# Substitutions in an antibody Fv modelled against a Cyclobacteriaceae toxin

The starting design is an antibody Fv with no reliably predicted position on its target, a toxin from Cyclobacteriaceae (possibly a single domain of it). All structures and binding outcomes described here come from computation, not measurement.

Target: MGDYKLSNAAKRDLSSIYEFGIETFGIHQARIYLNKLHKAFLILAENRELGHDVSEFAEGLRRYIFDSHAIFYLPIDSGVFIVRVLGQQMDYKKHIK

Starting design: VH: QVQLVQSGAEVKKPGSSVKVSCKASGGTDDFRRISWVRQAPGQGLEWMGWINPRYGFTNYAQKFQGRVIITADESSNTAYMELNSLKSEDTAVYYCAKTLFYIDYTSFEYIGGGPPIWGQGTMVTVSS VL: DIVLTQTPLSLPVSLGDQASISCRSSQSLLDDDDDDGLHWYLQKPGQSPKLLIYKASKRYSGVPDRFSGSGSGTDFTLKISRVEAEDLGVYFCSQVGDRLETTFGAGTKLELK

Folding the sequences together gives this model.
């Protein structure tokens, strides 16, 4: 079973998504959405080529669109390394490393 | 090590306003929601509202709707609570409090609930 | 609106006694993850409240194991297995609603006989 690891920036992204979700939609909906993101990370860890190649932002970087967010990750031997989780309307060039 | 430091005690006349400050310090990089809770002498705790300084979202208790204004200055990590049209029953200690929202990324357990971090309190006395 | 009813309002004890404080909610506090959104605070004289128990039964960092929380849904209990002098003060239960609106119980004063 593949694993995922989160960068420090991705951890901060998730915390922001949770806080915003609580304040906008309530705790119940925020937890549901974070659980869906967790499941999406597990799917990527088992299917490392599922996202699109976005090497123009960083070598080897892949992007998987999930609902309102783009998951940026790198394939690694044990699964995937989640680099960022960004809103779809964000300028990715400003937020990628 | 997060600390909330509030402004000093105030004595106010009925009909006036008070604005209490709450400055967060000690190693917080991320935006944090600030809640305001008051306690009249010998009474229980009463939630007034919260603000999310990053987005400016507020939620006020219905009892204080129209009299309370909660604001924040993210650049100084300071939240403010302004209570207008003061009455003697507004005499209380006013607390700011900060809830820690974080995720245990190994178990995906969500921590969020009552605030673990409270300011020292600000006594506001309303008397003629 | 959710109402939290604490009993008793005053609890005289001797040091070393077991103490038990009840909090009842007008609505179930059980969430979709089977966590109860009920929290316990201690306020010592002249101090701000300090979090003891969150999610009905989980001890906050640094809280001694003589404090335990139990219950689910609408009925919750805080127990102190052996009361010490530092445990005296007023205990509040609290719940946080879906949009982070907060309700407190009226408090239970734990005091020496």
């Amino acid at each position: 079973m593949g694993d995922y690891k989160l960068s420090n920036a991705a951890k901060r992204d998730l915390s922001s998504i949770y806080e915003f979700g609580i304040e906008t939609f309530g705790i119940h909906q925020a937890r549901i959405y974070l659980n869906k993101l967790h499941k999406a990370f597990l799917i990527l860890a088992e299917n490392r080529e599922l996202g699109h190649d976005v090497s123009e932002f960083a070598e080897g970087l892949r992007r998987y669109i999930f609902d309102s967010h783009a998951i940026f990750y790198l394939p690694i031997d044990s699964g995937v390394f989640i680099v960022r989780v960004l809103g779809q309307q964000m300028d990715y060039k400003k937020h990628i490393k | 090590q997060v600390q909330l430091v509030q402004s000093g005690a105030e004595v106010k006349k009925p009909g006036s306003s008070v604005k209490v400050s709450c400055k967060a310090s000690g190693g917080t990089d991320d935006f944090r929601r600030i809640s305001w809770v008051r306690q009249a002498p010998g009474q229980g705790l009463e939630w007034m509202g919260w603000i999310n300084p990053r987005y400016g979202f507020t939620n006020y208790a219905q009892k204080f709707q129209g009299r309370v204004i909660i604001t924040a200055d993210e650049s100084s990590n300071t939240a403010y609570m302004e209570l207008n049209s003061l009455k003697s029953e507004d005499t209380a200690v006013y607390y700011c409090a900060k809830t820690l929202f974080y995720i245990d990324y190994t178990s995906f357990e969500y921590i969020g609930g009552g605030p673990p971090i409270w300011g020292q309190g600000t006594m506001v006395t309303v008397s003629s | 609106d959710i109402v939290l009813t604490q009993t008793p309002l005053s609890l005289p004890v001797s040091l070393g006694d077991q103490a038990s404080i009840s909090c009842r909610s007008s609505q179930s506090l059980l969430d979709d993850d089977d966590d109860d959104g009920l929290h316990w605070y201690l306020q010592k004289p002249g101090q701000s409240p300090k979090l003891l128990i969150y999610k009905a039964s989980k001890r906050y960092s640094g809280v001694p194991d003589r404090f335990s929380g139990s219950g689910s849904g609408t009925d919750f209990t805080l127990k102190i297995s052996r009361v010490e002098a530092e445990d005296l003060g007023v205990y509040f239960c609290s719940q946080v609603g879906d949009r982070l609106e907060t309700t407190f119980g009226a408090g239970t004063k734990l005091e020496l006989k």

Residues are numbered sequentially along each chain, not by an antibody scheme. Each step modifies the reference, the best design so far.

## Step 1: heavy-chain Y105A, light-chain D35Q

Heavy-chain Y105 (CDR-H3) and light-chain D35 (CDR-L1) have no assignable contacts while the pose is uncertain. Predicted affinity following Y105A and D35Q is roughly maintained. A105 only grazes target Y4 and L6, and Q35 finds no lasting partner, so neither appears to offer an anchor. The reference is unchanged.

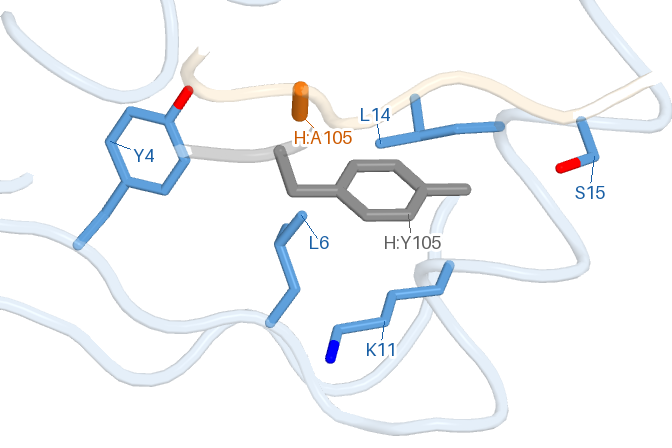
Heavy-chain Y105A near target Y4, L6, K11, L14 and S15, with the old side chain gray, the new one orange and target residues blue. Only one of the repeated predictions is pictured each time, with dashes for its possible hydrogen bonds; the description keeps to bonds found in a majority of the models.

## Step 2: heavy-chain G112V, light-chain D31Y

Heavy-chain G112 (CDR-H3) and light-chain D31 (CDR-L1) likewise lack defined contacts. The predicted consequence of G112V and D31Y is strengthened binding. V112 packs against target Y18 and I27, and light-chain Y31 against target H28. Added nonpolar surface plausibly helps the Fv settle, although the two contributions cannot be separated. Both are carried forward.

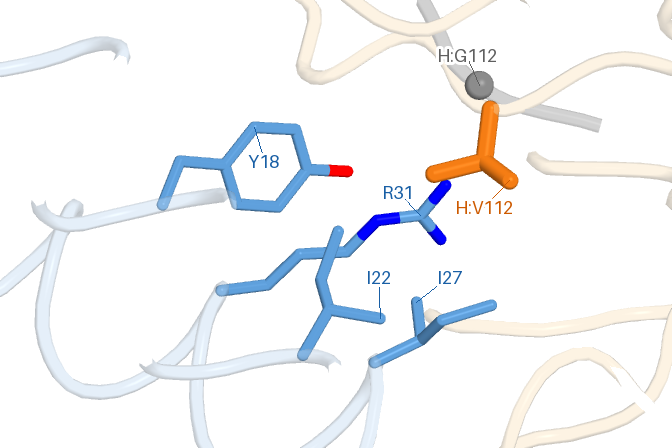
Heavy-chain G112V with target Y18, I22, I27 and R31.

## Step 3: heavy-chain V112I, light-chain L100F

Heavy-chain V112 rests on target Y18 and I27, and light-chain L100 (CDR-L3) on target I22 and I27. Applied to the reference, V112I with L100F disfavors modelled binding. The pose becomes uncertain again. Enlarging two side chains that share target I27 may crowd this patch. Neither is kept.

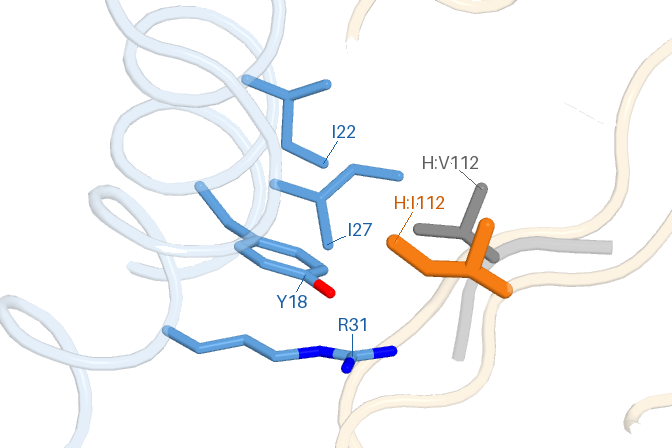
Heavy-chain V112I with target Y18, I22, I27 and R31.

## Step 4: heavy-chain F57A, light-chain D32G

Heavy-chain F57 (CDR-H2) lies against target F20 and E23, while light-chain D32 hydrogen-bonds to target H28 and pairs with target R31. Under F57A and D32G, predicted binding is essentially unaffected. A57 scarcely reaches E23 and G32 has no persistent contact. Other packing on E23 also lapses, while light-chain R99 gains target G26. The removed side chains seem dispensable here, and the reference stands.

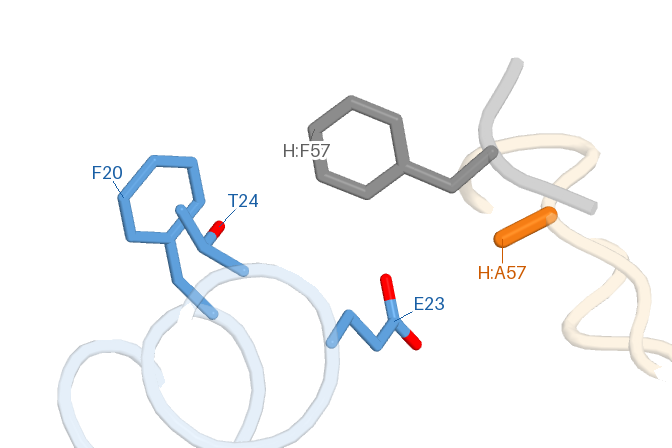
Heavy-chain F57A with target F20, E23 and T24.

## Step 5: heavy-chain Y55R, heavy-chain F101L

Heavy-chain Y55 (CDR-H2) packs against target F20, and heavy-chain F101 (CDR-H3) against target E19. Predicted affinity increases following Y55R and F101L. R55 retains F20 and adds a salt bridge to target E23, while L101 lies on target Y18 and I22. Both now look chemically better matched, charge with charge and hydrocarbon with hydrocarbon, despite some packing lost elsewhere. The pair enters the reference.

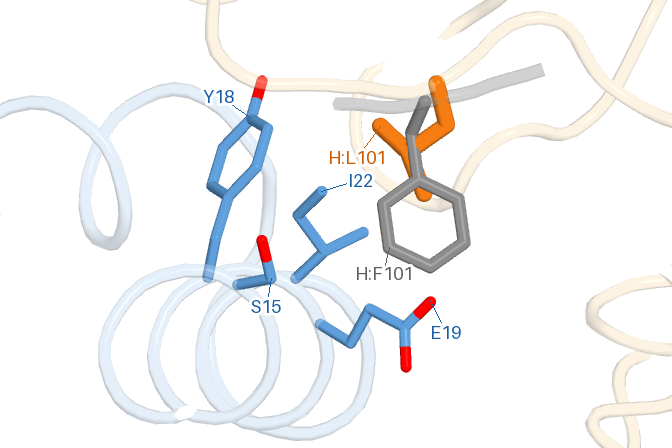
Heavy-chain F101L with target S15, Y18, E19 and I22.

## Step 6: heavy-chain E109P

Heavy-chain E109 (CDR-H3) has no stable contact with the target. The computed consequence of E109P is weakened binding. P109 just brushes target R31. Heavy-chain F108 gains target L34, but heavy-chain L101 leaves target I22, and heavy-chain Y110 loses packing on target R31 and a hydrogen bond to the target N35 backbone. Proline restricts the backbone and may displace its neighbors in this version of the loop. It is not retained.

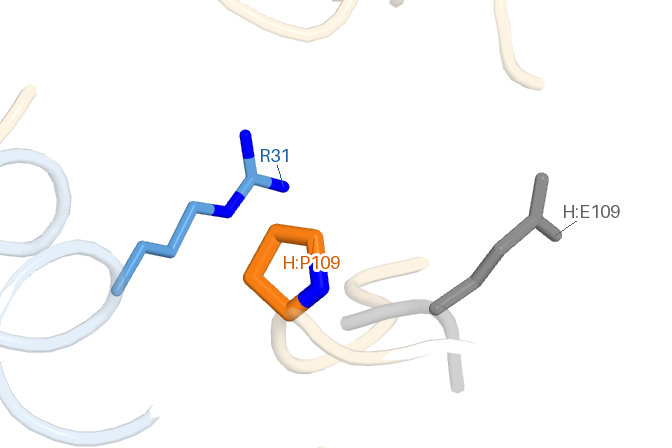
Heavy-chain E109P near target R31, with the old binder superposed on the new pose.

## Step 7: heavy-chain R54I

Heavy-chain R54 (CDR-H2) makes no sustained target contact. Applied to the reference, R54I is predicted to be about binding-neutral. I54 is equally unengaged, which probably explains the tolerance despite small contact changes in CDR-H3. The reference keeps R54.

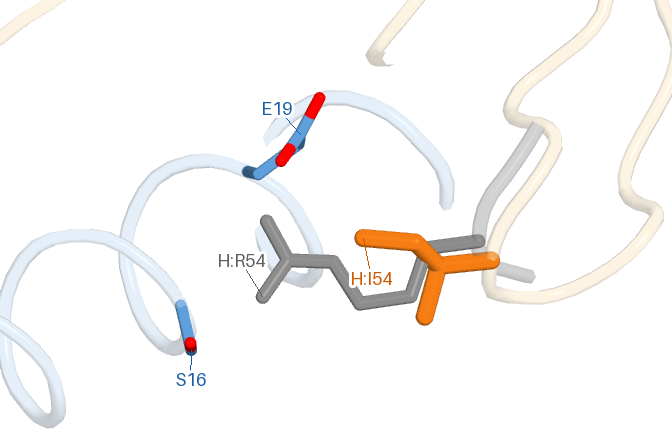
Heavy-chain R54I near target S16 and E19.

## Step 8: heavy-chain F57Q, light-chain D98E, light-chain L100I

Heavy-chain F57 touches target E23, and light-chain L100 touches target I22 and I27. Light-chain D98 (CDR-L3) packs against target G26 and I27 and hydrogen-bonds to the backbone of target I27 and H28. Under F57Q, D98E and L100I, modelled binding is little changed. Q57 and I100 keep the same partners, and E98 keeps the hydrogen bonds though not the packing. This continuity likely accounts for the result. None is adopted.

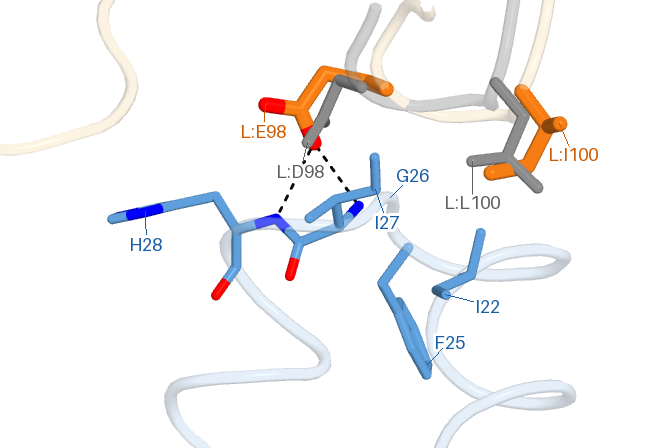
Light-chain D98E and L100I with target I22, F25, G26, I27 and H28.

## Step 9: heavy-chain I103G, light-chain R99I

Heavy-chain I103 (CDR-H3) covers target L14 and Y18, and light-chain R99 (CDR-L3) lies along target F25 and G26. Predicted affinity falls steeply following I103G and R99I, and no dependable pose remains. Glycine removes a hydrophobic contact and loosens the loop, while isoleucine lacks arginine's reach and charge. Either could be responsible, and both are discarded.

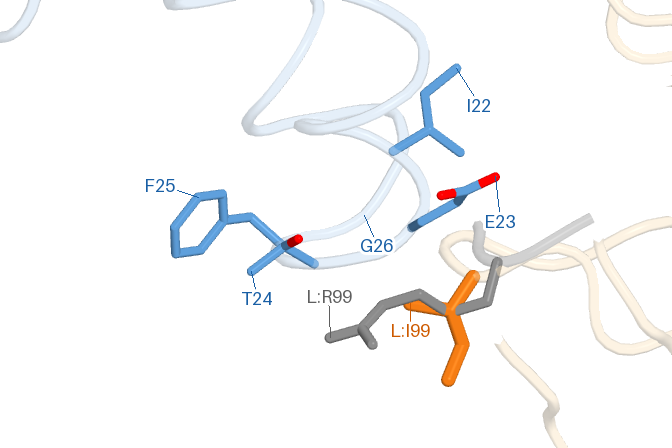
Light-chain R99I with target I22, E23, T24, F25 and G26.

## Step 10: heavy-chain T106I

Heavy-chain T106 (CDR-H3) has no regular partner on the target. The expected consequence of T106I is broadly preserved binding. I106 also stays clear, although heavy-chain L101 gains target E19 and heavy-chain I103 gains target L34. Extra hydrophobicity apparently achieves little where it meets no surface. The reference is retained.

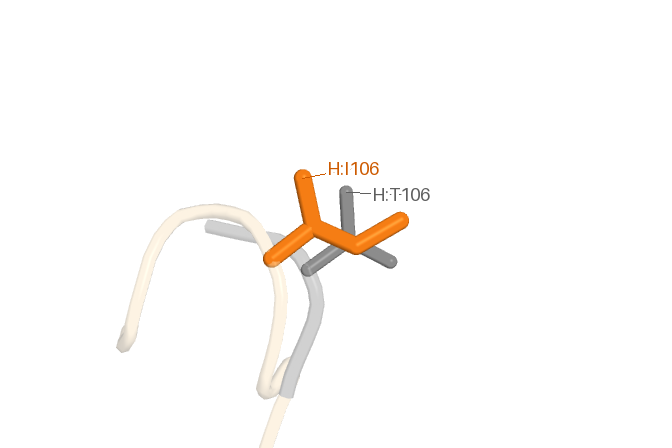
Heavy-chain T106I, with no target residue near enough to draw.

## Step 11: heavy-chain R55K, heavy-chain I103W

Heavy-chain R55 packs against target F20 and pairs with target E23, while heavy-chain I103 contacts target L14 and Y18. Applied to the reference, R55K with I103W disfavors predicted binding. K55 only skims its partners, forming no salt bridge. W103 trades Y18 for target L34, and heavy-chain Y110 loses a backbone hydrogen bond to target R31. Lysine's shorter reach or tryptophan's bulk may be the cause. Neither is kept.

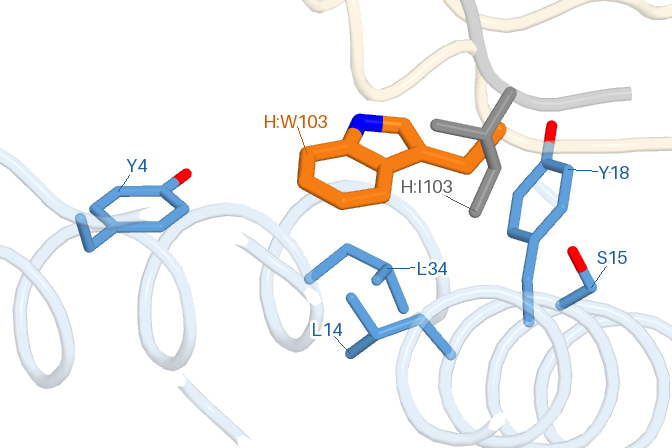
Heavy-chain I103W with target Y4, L14, S15, Y18 and L34.

## Step 12: heavy-chain R33F

Heavy-chain R33 (CDR-H1) forms a salt bridge with target E23. Under R33F, predicted binding is better. F33 packs against target E19 and E23, heavy-chain R32 gains E19, and heavy-chain F108 reaches target Y4. With heavy-chain R55 already pairing with E23, a ring against the glutamates' nonpolar stems may be worth more than another charge. F33 joins the reference.

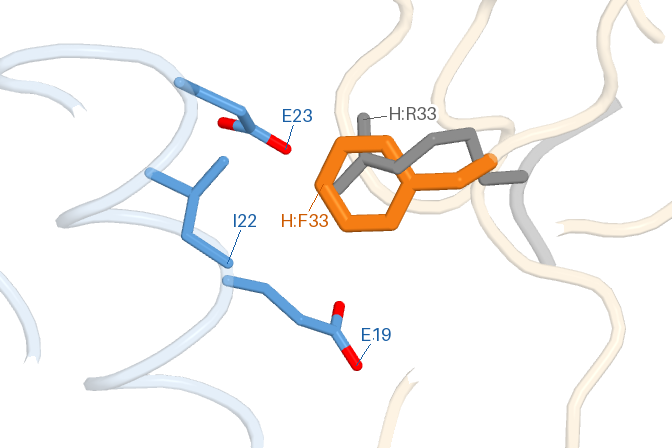
Heavy-chain R33F with target E19, I22 and E23.

## Step 13: heavy-chain F57T, heavy-chain E109P, light-chain L100F

Heavy-chain F57 contacts target E23, heavy-chain E109 is unengaged, and light-chain L100 contacts target I22. Computed affinity decreases sharply following F57T, E109P and L100F. T57 hydrogen-bonds to E23, P109 meets target Y18 and L34, and F100 meets target I22 and I27. However, heavy-chain L101 leaves I22, heavy-chain I103 leaves Y18, and heavy-chain Y105 loses its bond to the target K11 backbone. Disturbance of CDR-H3 may outweigh the gains. All three are dropped.

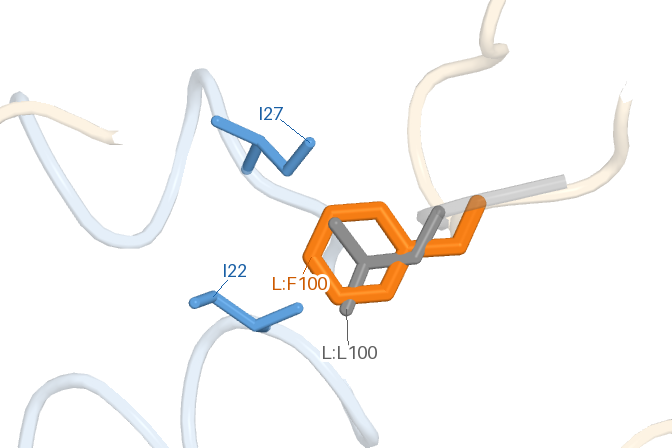
Light-chain L100F with target I22 and I27.

## Step 14: heavy-chain F33R, heavy-chain Y110F, light-chain Y31D

Heavy-chain F33 packs against target E19 and E23, and light-chain Y31 against target I27. Heavy-chain Y110 contacts target Y18, R31, L34 and N35, with hydrogen bonds to all but L34. The predicted consequence of F33R, Y110F and Y31D is weakened binding. R33 pairs with both glutamates and light-chain D31 with target R31, while F110 keeps its packing but loses the bonds to Y18 and N35. The new salt bridges apparently fail to repay the lost rings and hydrogen bonds. The reference stands.

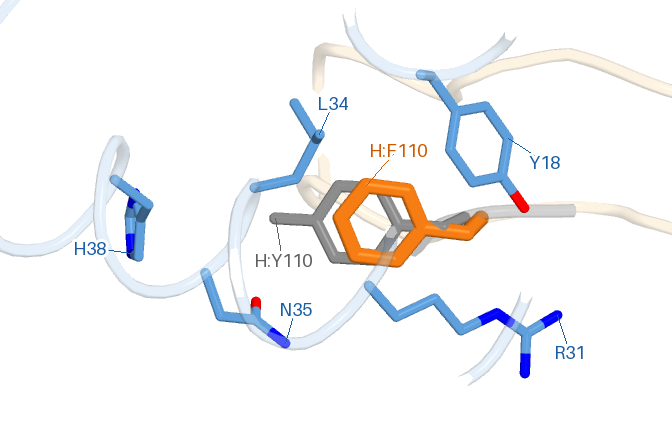
Heavy-chain Y110F with target Y18, R31, L34, N35 and H38.

## Step 15: heavy-chain E109P

Heavy-chain E109 still has no lasting contact in the reference, which now carries F33. Applied alone, E109P disfavors modelled binding. P109 lightly touches target S15, Y18 and L34, and heavy-chain L101, I103 and Y105 lose the same contacts as in step 13. This suggests that the surrounding loop accommodates proline poorly. It is not adopted.

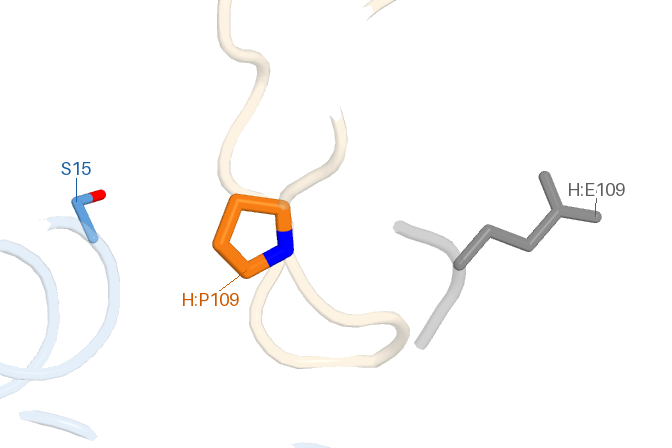
Heavy-chain E109P near target S15, with the old binder superposed on the new pose.

## Step 16: heavy-chain S107G, heavy-chain E109P, light-chain D32S

Heavy-chain S107 and E109 lack steady contacts, while light-chain D32 pairs with target R31. Under S107G, E109P and D32S, predicted binding is better. The pose shifts: P109 packs against target L14, S15, Y18 and L34, and heavy-chain F108 gains L14 and L34, while heavy-chain I103 leaves L14. G107 grazes target L6, K11 and L14, and light-chain S32 grazes target I32. Glycine may supply the flexibility needed to seat the proline, although a role for D32S cannot be excluded. All three are carried forward.

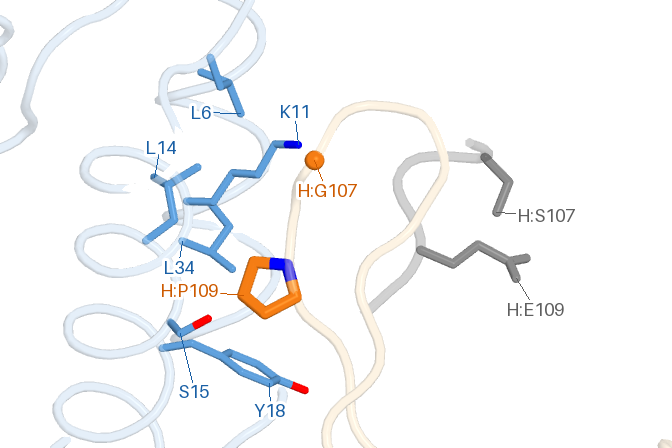
Heavy-chain E109P and S107G with target L6, K11, L14, S15, Y18 and L34, the old binder superposed on the new pose.

## Step 17: heavy-chain R55L, light-chain D98N

Heavy-chain R55 packs against target F20 and E23 and pairs with the latter. Light-chain D98 contacts target G26 and H28 and bonds to the I27 and H28 backbone. Predicted affinity is approximately maintained following R55L and D98N. L55 gives up the salt bridge but covers target E19, F20 and E23, and N98 reproduces the aspartate's contacts. Neither charge seems essential in this pose. The reference is unchanged.

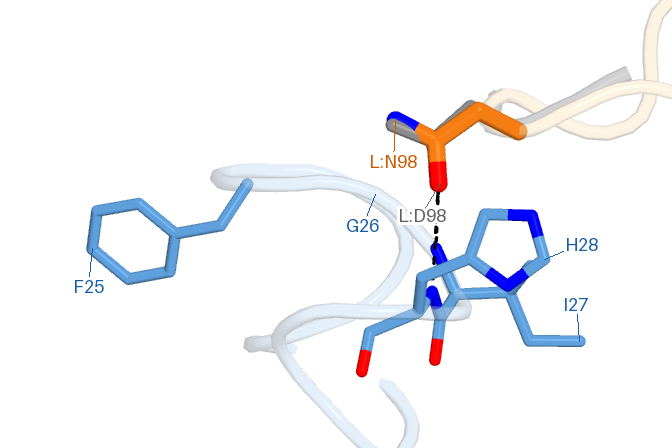
Light-chain D98N with target F25, G26, I27 and H28.

## Step 18: heavy-chain Y110H, light-chain G97Y

Heavy-chain Y110 now only grazes target Y18, as light-chain G97 (CDR-L3) does target I27. The computed consequence of Y110H and G97Y is strengthened binding. H110 packs against and hydrogen-bonds to target R31. New hydrogen bonds also join the heavy-chain P109 backbone to target R31, and light-chain R99 to the target E23 backbone, while light-chain D33 releases target H28. Histidine may suit the shifted loop better; Y97 has no stable contact, so any effect it has is probably indirect. Both are kept.

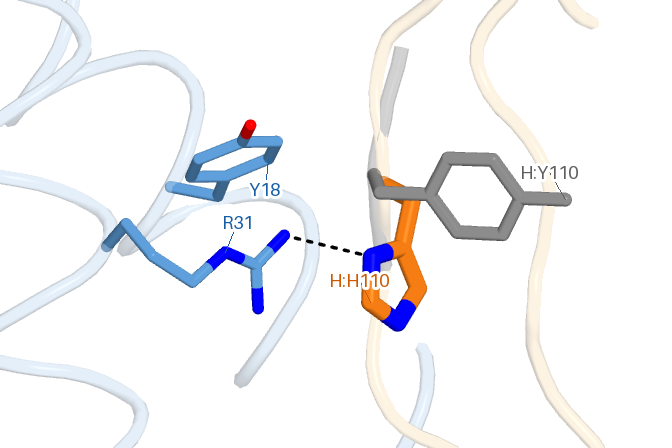
Heavy-chain Y110H with target Y18 and R31.

## Final design

The step 18 design is the best overall, with a confidently modelled interface and predicted binding far better than at the start. It carries heavy-chain R33F, Y55R, F101L, S107G, E109P, Y110H and G112V, and light-chain D31Y, D32S and G97Y.

Final design: VH: QVQLVQSGAEVKKPGSSVKVSCKASGGTDDFRFISWVRQAPGQGLEWMGWINPRRGFTNYAQKFQGRVIITADESSNTAYMELNSLKSEDTAVYYCAKTLLYIDYTGFPHIVGGPPIWGQGTMVTVSS VL: DIVLTQTPLSLPVSLGDQASISCRSSQSLLYSDDDDGLHWYLQKPGQSPKLLIYKASKRYSGVPDRFSGSGSGTDFTLKISRVEAEDLGVYFCSQVYDRLETTFGAGTKLELK

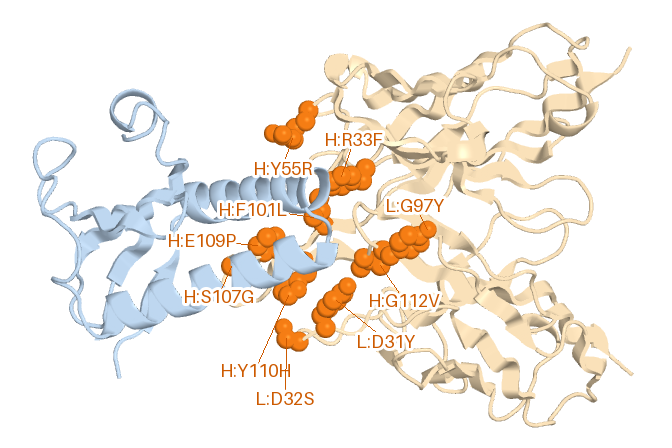
The final complex, with the target pale blue, the binder pale orange and side chains that differ from the start as orange spheres.

## What the predictions favor against this target

The predictions favor a hydrophobic CDR-H3 on the target's helical surface. Heavy-chain F108 supplies an aromatic anchor among target Y4, L6, L14, L34, L37, H38 and F41. Heavy-chain P109, L101 and I111 cover target Y18, and heavy-chain H110 offers a polar ring to target R31.

Around target E19 and E23, they favor packing combined with polar bonds: an aromatic at heavy-chain 33, alongside heavy-chain W50 and F57, with salt bridges from heavy-chain R32, R54 and R55 and hydrogen bonds from heavy-chain N52. Heavy-chain 55 seems to need close contact more than charge, since leucine is tolerated there.

Near the turn at target G26, they favor a backbone hydrogen bond from light-chain 98 to target I27, where aspartate, glutamate and asparagine all appear acceptable. Light-chain R99 reaches target E23 and T24, a medium aliphatic residue at light-chain 100 covers target I22 and I27, and light-chain Y31 rests on target H28.

The predictions disfavor proline at heavy-chain 109 without its step 16 companions, and trading aromatic packing for extra salt bridges. Phenylalanine at light-chain 100, isoleucine at light-chain 99 or heavy-chain 112, lysine at heavy-chain 55, and glycine or tryptophan at heavy-chain 103 also merit caution: each appears only in variants with weaker predicted binding, though none is tested alone.